User: What is the target, and where does the antibody sit?

Advisor: It is the Rho-binding antiterminator from Alteromonas sp. 5E99-2, possibly just one domain. The site spans several strands and neighboring loops. Every binding verdict here comes from scoring a predicted structure, so neither structures nor outcomes are measured.

User: Here are the sequences, numbered sequentially along each chain rather than by an antibody scheme.

Target: MISCSDYDYIELVCLYKMTVELHFEGFSIIGVAHDTKRNSELLEGIQLIIEDDVQWYPLDTLLAMTAITKNTFFQHLEFSH

Starting antibody Fv: VH: QVQLQQPGTELVKPGASVKLSCKASGYTFTGFYMHWVKQRPGQGLEWIGHIYPDDGLTNYNEKFKRMATLTVDKSSSTAYMQLSSLTSEDSAVYYCARGGDELQYSMGYWGQGTSVTVSS VL: EIQMTQTTSSLSASLGDRVTISCRASQDILEHLNWYQQKPDGTVKLLIYYADDLESGVPSRFSGSGSGTDYSLTISNLEQEDIATYFCQQIHGNPLTFGGGTKLEIK

Here is the predicted structure of the unmutated complex.
């Protein structure tokens, strides 16, 4: 489960529509952060836009995030669970 | 200080594979992306892909995905690129480059490059 | 993929000159652009990131500018050590791509 302070960064990248690389268990993915959403199992996830498609990824496996978009908040984050 | 050490030259036969090394020192190896870049003689630069050493996860330029494999050895702070099924078009200088201090998608520190020559 | 064009492949200038090297993207890249210097011996150095941010240790005579699809690198007060090939690079889309390079010579 991602910490409350770490969730603030997830909401922030979605608010500013940042391009990020997300590191999950076993893979990484590059996309534009779009929104947060719970799935049918009530798991929190992030929606990314990848080549005009919206894809959902669970946050409980998110390990790191790298910013591609210029911003004043972070360059790279490691998430604690 | 940040240093990326690459061997100067590699000679390989057509159809063979080669594993290029990039030994890092002077920084925390696991905390920065390692990029790989190709330059053919007298030509521009092509991005091959990058790896995040902490988790070993990679992203590739699709053009190179079938011939290049990026790996790391955390215990020796060394990044590797294996190039498979080489042809003469693969003769080039290959650079490793570490992500910048302020932007991981910049290439802030470069090795001197390995010149790969594919000939019979 | 996003194509980066440096229409000037070679440029000659005199010591002390102000030189501008241009780079054009095939789409808006939102200032997601870096500049690199490659010396004749092959050594490569990051000069500028995010279109206009100067890398630590790079002389202040180097500057970057631009937005949208059009970007430039300016070298004021050209010095002998600035003989090199200059490459732009976009990081907006995958794959990351470089311009073809602009070779700068001192006449």
């Amino acid at each position: 489960m991602i910490s409350c302070s770490d969730y603030d960064y997830i909401e922030l990248v979605c608010l500013y529509k940042m391009t990020v690389e997300l590191h999950f268990e076993g893979f990484s993915i590059i996309g534009v952060a779009h929104d947060t959403k719970r799935n049918s199992e009530l798991l929190e996830g992030i929606q990314l836009i990848i080549e005009d498609d919206v894809q959902w990824y669970p946050l409980d496996t998110l390990l790191a995030m790298t910013a591609i978009t210029k911003n004043t908040f972070f360059q790279h984050l490691e998430f604690s669970h | 200080q940040v240093q990326l050490q690459q061997p100067g030259t590699e000679l390989v036969k057509p159809g063979a594979s080669v594993k290029l090394s990039c030994k890092a020192s002077g920084y925390t190896f696991t905390g920065f992306y390692m990029h790989w870049v190709k330059q053919r003689p007298g030509q521009g630069l092509e991005w091959i892909g990058h790896i995040y050493p902490d988790d070993g996860l990679t992203n590739y330029n699709e053009k190179f995905k079938r011939m290049a494999t990026l790996t790391v050895d955390k215990s020796s702070s060394t990044a590797y690129m294996q190039l498979s099924s080489l042809t003469s078009e693969d003769s080039a200088v290959y650079y490793c480059a570490r992500g910048g201090d302020e932007l991981q998608y910049s290439m802030g520190y470069w090795g001197q490059g390995t010149s790969v020559t594919v000939s019979s | 993929e996003i194509q980066m064009t440096q229409t000037t492949s070679s440029l000659s200038a005199s010591l002390g000159d102000r030189v501008t090297i241009s780079c054009r993207a095939s789409q808006d890249i939102l200032e997601h652009l870096n500049w690199y210097q490659q010396k004749p011996d092959g050594t490569v150095k990051l000069l500028i990131y995010y279109a206009d941010d100067l890398e630590s240790g790079v002389p202040s005579r180097f500057s970057g500018s631009g937005s949208g699809t059009d970007y430039s690198l300016t070298i004021s007060n050209l010095e002998q050590e600035d003989i090199a090939t200059y490459f732009c690079q976009q990081i907006h889309g995958n794959p990351l791509t470089f311009g073809g390079g602009t070779k700068l010579e001192i006449k």

The first round changes heavy-chain Phe32 to Asn, heavy-chain Tyr105 to Phe and light-chain Leu30 to Glu. What happens?

Advisor: The set is predicted to be helpful and becomes the working design. In CDR-H3, Tyr105 hydrogen-bonds to target Glu21 and rests on Ile68; Phe gives up the bond but packs against target Glu21, Ile30, Thr66 and Ile68. That partly nonpolar patch may suit a plain ring. The other positions make no lasting contact, though no substitution can take sole credit.

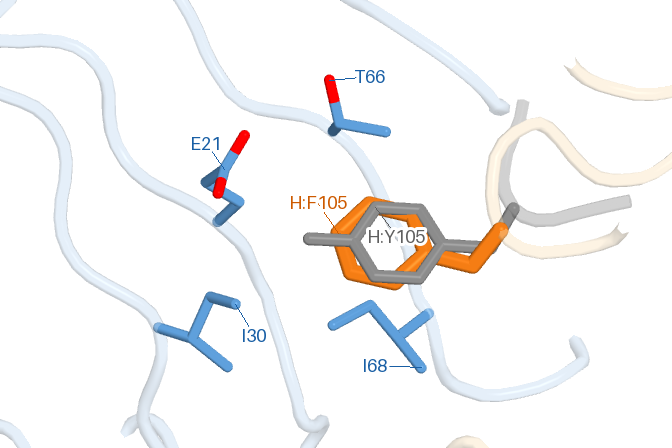
Heavy-chain Tyr105 to Phe beside target Glu21, Ile30, Thr66 and Ile68, with the old side chain gray, the new orange and target residues blue. The close-ups each come from a single predicted structure, whose polar contacts are dashed; the description keeps to bonds found in a majority of the models.

User: What about heavy-chain Leu57 to Phe, with light-chain His92 to Ile and Asn94 to Gln?

Advisor: They are computed to be highly unfavorable. Leu57, in CDR-H2, lies against target His23, Gly26, Phe27 and Ser28, while in CDR-L3 His92 grazes target Thr19 and Asn94 meets target Ile30. The variant has no reliable placement, leaving the cause unresolved.

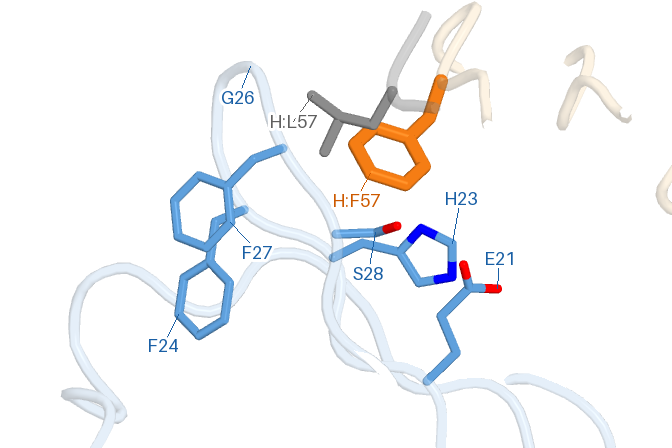
Heavy-chain Leu57 to Phe near target His23, Gly26, Phe27 and Ser28.

User: And heavy-chain Glu102 to Ala, Leu103 to Val and Phe105 to Trp?

Advisor: That combination is inferior by the score. Position 102 still only brushes target Gln75, and Val103 gains a backbone hydrogen bond to it. Trp105 bonds to target Glu21 but loses Thr66, and light-chain Ile91 leaves target Ile68. The larger ring may disturb packing, but it is not tested alone.

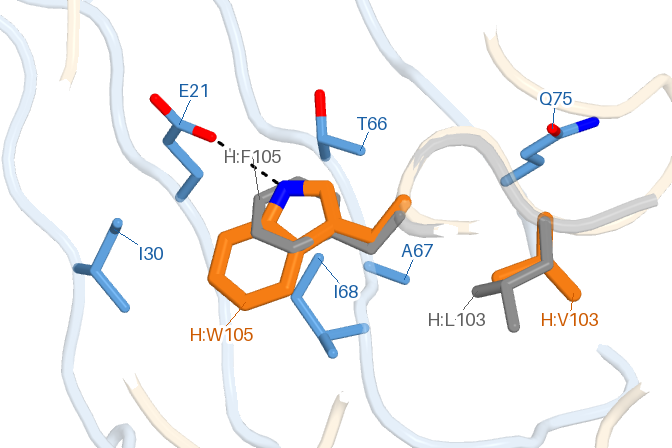
Heavy-chain Phe105 to Trp and Leu103 to Val near target Glu21, Thr66, Ile68 and Gln75.

User: Heavy-chain Leu57 to Tyr?

Advisor: It is predicted to destabilize the complex greatly. Tyr keeps target His23 but trades Gly26, Phe27 and Ser28 for Leu63. The antibody shifts, and heavy-chain Tyr52 loses its hydrogen bond to target His76. An aromatic ring probably fits poorly here, consistent with the round containing Phe.

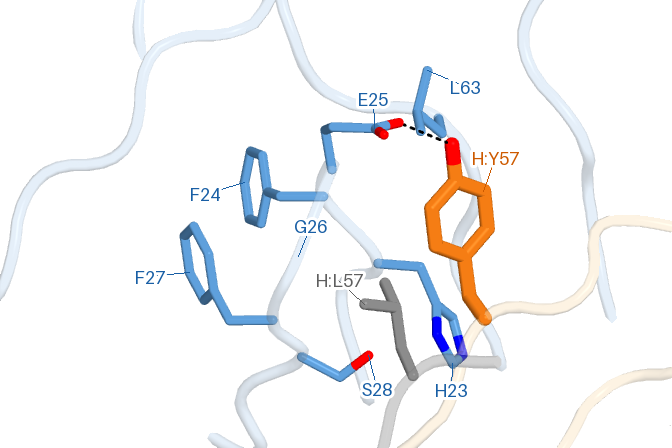
Heavy-chain Leu57 to Tyr near target His23, Gly26, Ser28 and Leu63.

User: How does light-chain Asp53 to Val fare?

Advisor: It is predicted to be harmful. This CDR-L2 aspartate forms a salt bridge with target Lys70. Valine hardly reaches the lysine and cannot pair with its charge, which likely explains the loss.

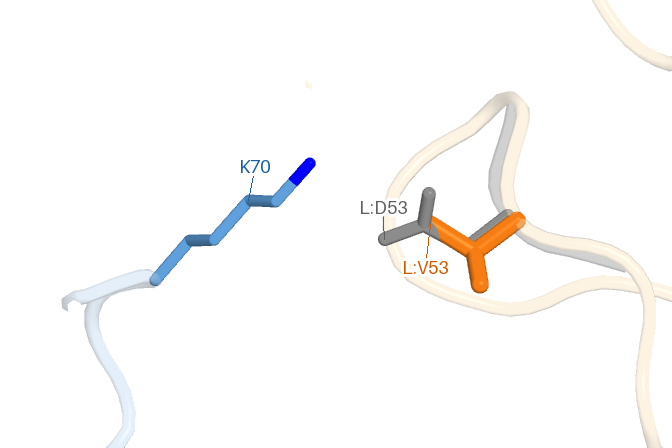
Light-chain Asp53 to Val beside target Lys70.

User: Heavy-chain Asp101 to Trp?

Advisor: The result is computed to be unfavorable. Both side chains merely skim target Gln75 from CDR-H3, so the contacts do not explain it.

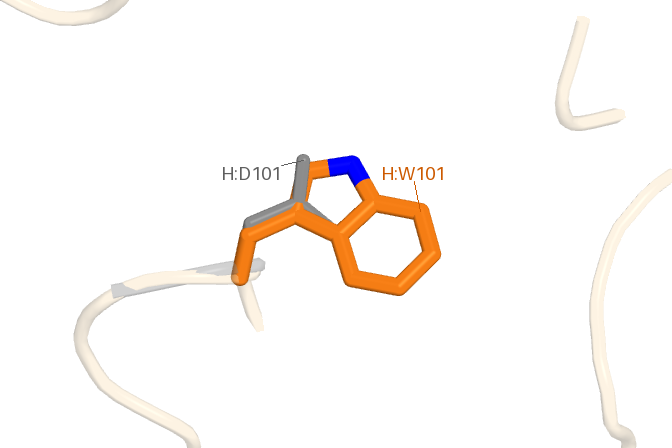
Heavy-chain Asp101 to Trp, with no target residue close enough to draw.

User: What of heavy-chain Asp54 to Tyr and Asp55 to His, plus light-chain His92 to Leu?

Advisor: By the score, they are inferior. Tyr54 replaces a like-charge approach to target Glu78 with packing, and Leu92 settles against target Thr19. However, position 55 exchanges its hydrogen bond to target His23 for contact with Leu63, and heavy-chain Leu57 leaves target Gly26, Phe27 and Ser28. Those losses may outweigh the gains.

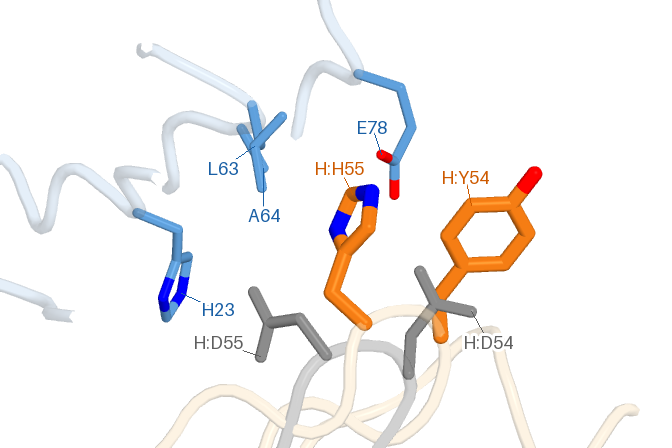
Heavy-chain Asp54 to Tyr and Asp55 to His near target His23, Leu63 and Glu78.

User: Heavy-chain Asp55 to Glu, Asn59 to Asp and Asp101 to Glu?

Advisor: Together they are predicted to be very harmful, and no dependable binding orientation emerges. In the working design, Asp55 bonds to target His23, and Asn59 to target Glu21 and the Ser28 backbone. Asp59 would face the acidic Glu21 with a like charge, a plausible but unisolated cause.

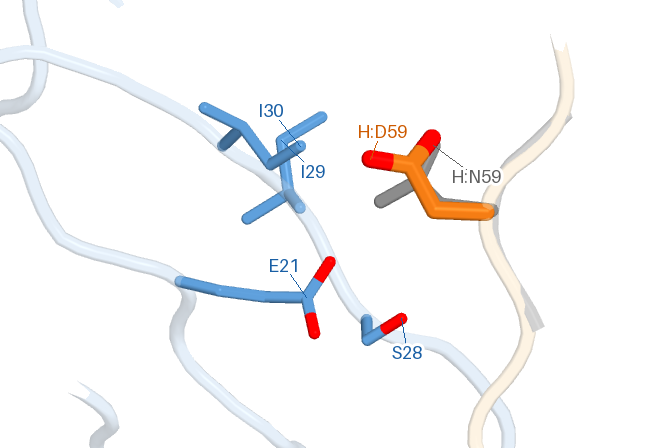
Heavy-chain Asn59 to Asp, overlaid on the earlier design's pose, near target Glu21 and Ser28.

User: Heavy-chain Leu103 to Lys?

Advisor: This is far inferior by the score. Leucine lightly touches target Ala67, Ile68 and Gln75, whereas lysine holds no lasting contact. Losing so little hardly explains so large a drop.

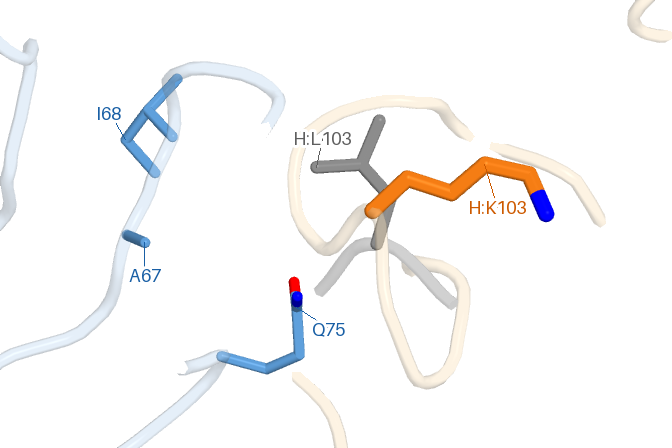
Heavy-chain Leu103 to Lys near target Ala67, Ile68 and Gln75.

User: And heavy-chain Asp101 to Tyr?

Advisor: It is predicted to destabilize the complex. Position 101 still only grazes target Gln75. Packing on target Lys70 increases, but heavy-chain Thr58 loses its backbone bond to target Ser28. With both Trp and Tyr faring worse, bulk or lost charge may matter indirectly.

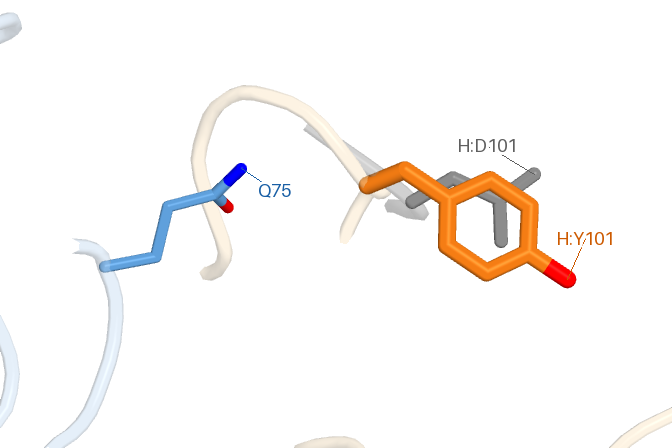
Heavy-chain Asp101 to Tyr near target Gln75.

User: Light-chain Tyr50 to Lys?

Advisor: It is computed to be strongly unfavorable. This CDR-L2 tyrosine bonds to the backbone of target Ile68 and Lys70 and packs against Thr69 and Lys70. With lysine, the antibody cannot be placed with confidence, perhaps because the ring's fit to that loop is gone.

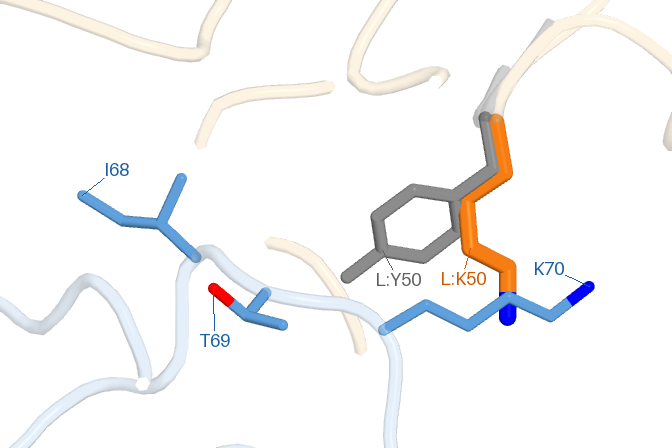
Light-chain Tyr50 to Lys, overlaid on the earlier design's pose, beside target Ile68, Thr69 and Lys70.

User: Light-chain Ile91 to Arg?

Advisor: Arginine is predicted to be very harmful. Ile91 makes a hydrophobic contact from CDR-L3 to target Ile68, and the variant's placement is uncertain. A long, charged side chain probably suits that nonpolar partner poorly.

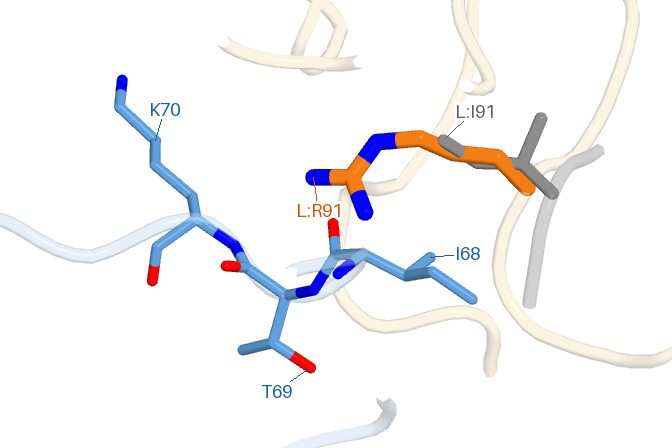
Light-chain Ile91 to Arg, overlaid on the earlier design's pose, near target Ile68, Thr69 and Lys70.

User: Heavy-chain Tyr33 to Ile?

Advisor: It is superior by the score and joins the working design. In CDR-H1, Tyr33 hydrogen-bonds to target Glu21, His23 and Thr66, while Ile makes no lasting contact. The antibody shifts, and heavy-chain Tyr52 leaves its bond to target His76 to take over Glu21 and Thr66, so the smaller residue may make room. Heavy-chain Asp55 loses its bond to target His23 and approaches the like-charged Glu78.

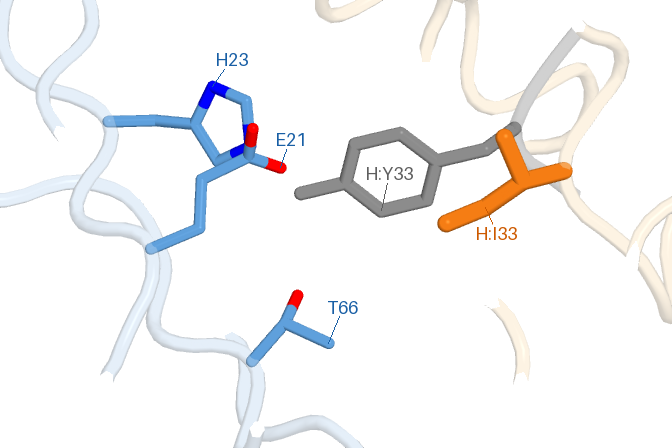
Heavy-chain Tyr33 to Ile near target Glu21, His23 and Thr66.

User: Light-chain Asn94 to Gly?

Advisor: Glycine is predicted to destabilize the complex severely, leaving no trustworthy arrangement. Asn94 rests on target Ile30; removing its side chain would forfeit that contact and may loosen CDR-L3.

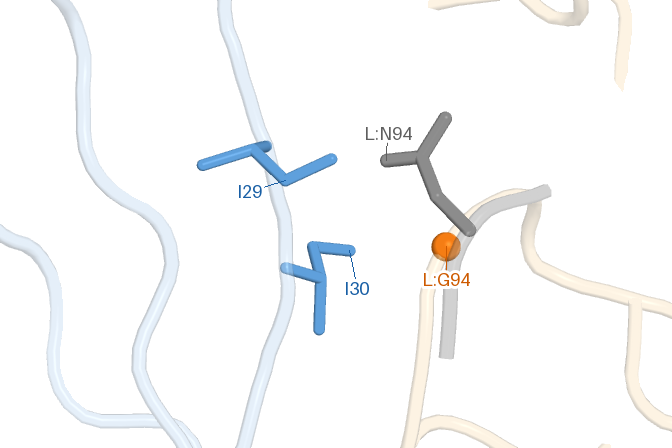
Light-chain Asn94 to Gly, overlaid on the earlier design's pose, near target Ile29 and Ile30.

User: Light-chain Tyr50 to Gln?

Advisor: By the score it is much inferior, again without a reliable placement. Glutamine can hydrogen-bond but lacks the ring that covers target Thr69 and Lys70. Since it is neutral, charge alone probably does not explain the lysine result.

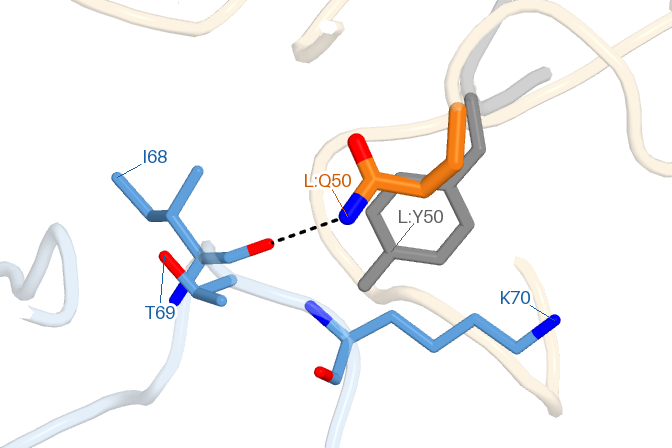
Light-chain Tyr50 to Gln beside target Ile68, Thr69 and Lys70.

User: Heavy-chain Asp55 to Ser?

Advisor: Serine is computed to be favorable and enters the working design. Asp55 presses against target Glu78, acid against acid, whereas Ser hydrogen-bonds to it. Heavy-chain Asp54 also no longer crowds that charge. Relieved repulsion is the likely benefit.

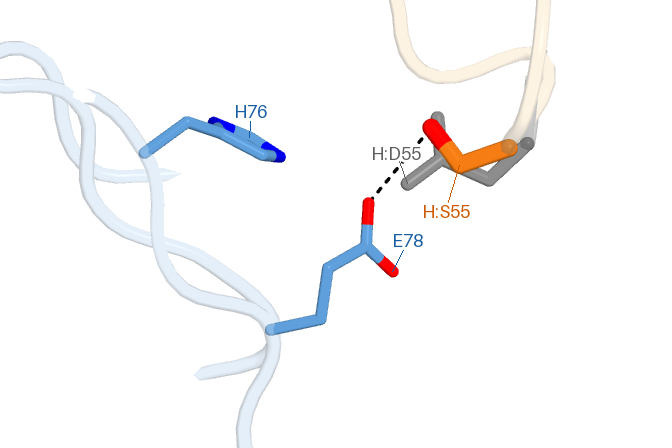
Heavy-chain Asp55 to Ser near target His76 and Glu78.

User: Heavy-chain Thr58 to Leu and Asn59 to Tyr, with light-chain Tyr50 to Gln?

Advisor: The trio is predicted to be highly harmful. Position 58 loses backbone bonds to target His23 and Ser28, and Tyr59 keeps target Ser28 but loses Glu21. Gln50 retains only target Lys70. It already fares badly alone, so the heavy-chain substitutions cannot be judged separately.

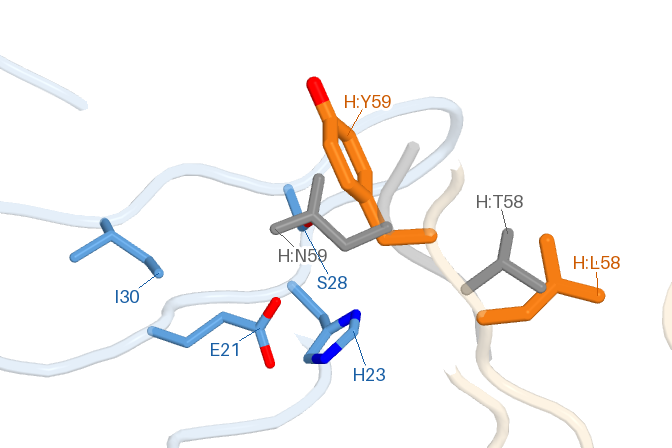
Heavy-chain Thr58 to Leu and Asn59 to Tyr near target Glu21, His23 and Ser28.

User: Which design comes out on top?

Advisor: The one carrying heavy-chain Phe32 to Asn, Tyr33 to Ile, Asp55 to Ser and Tyr105 to Phe, plus light-chain Leu30 to Glu. It is far superior to the start by the score, with a confidently predicted interface.

Its sequence is: VH: QVQLQQPGTELVKPGASVKLSCKASGYTFTGNIMHWVKQRPGQGLEWIGHIYPDSGLTNYNEKFKRMATLTVDKSSSTAYMQLSSLTSEDSAVYYCARGGDELQFSMGYWGQGTSVTVSS VL: EIQMTQTTSSLSASLGDRVTISCRASQDIEEHLNWYQQKPDGTVKLLIYYADDLESGVPSRFSGSGSGTDYSLTISNLEQEDIATYFCQQIHGNPLTFGGGTKLEIK

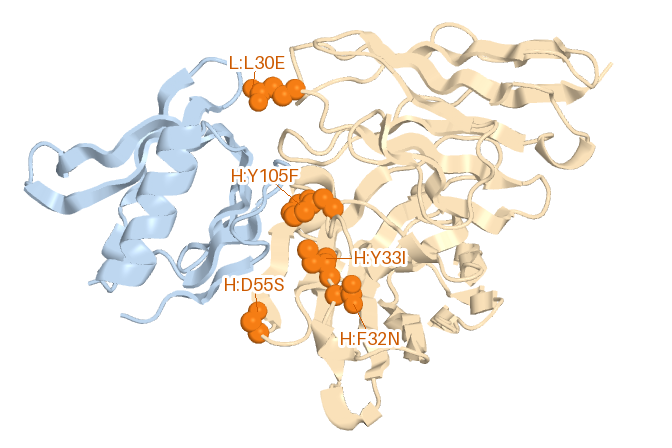
The whole final complex, target pale blue and antibody pale orange, with side chains that differ from the start as orange spheres.

User: What does this target want from a binder?

Advisor: The predictions favor neutral hydrogen-bond partners for its acids: heavy-chain His50, Tyr52 and Asn59 at target Glu21, and heavy-chain Ser55 at target Glu78. They prefer Ile to Tyr at heavy-chain 33, apparently making room for Tyr52, and keep heavy-chain Leu57 against target His23.

Target Ile68 is best served by nonpolar packing from heavy-chain Phe105 and light-chain Ile91. Its loop also favors the ring of light-chain Tyr50 and an acid at light-chain 53 for target Lys70, while light-chain Asn94 covers target Ile30.

The predictions argue against acids facing target Glu78, aromatics at heavy-chain 57 or 101, positive charges at heavy-chain 103 or light-chain 91, and glycine at light-chain 94.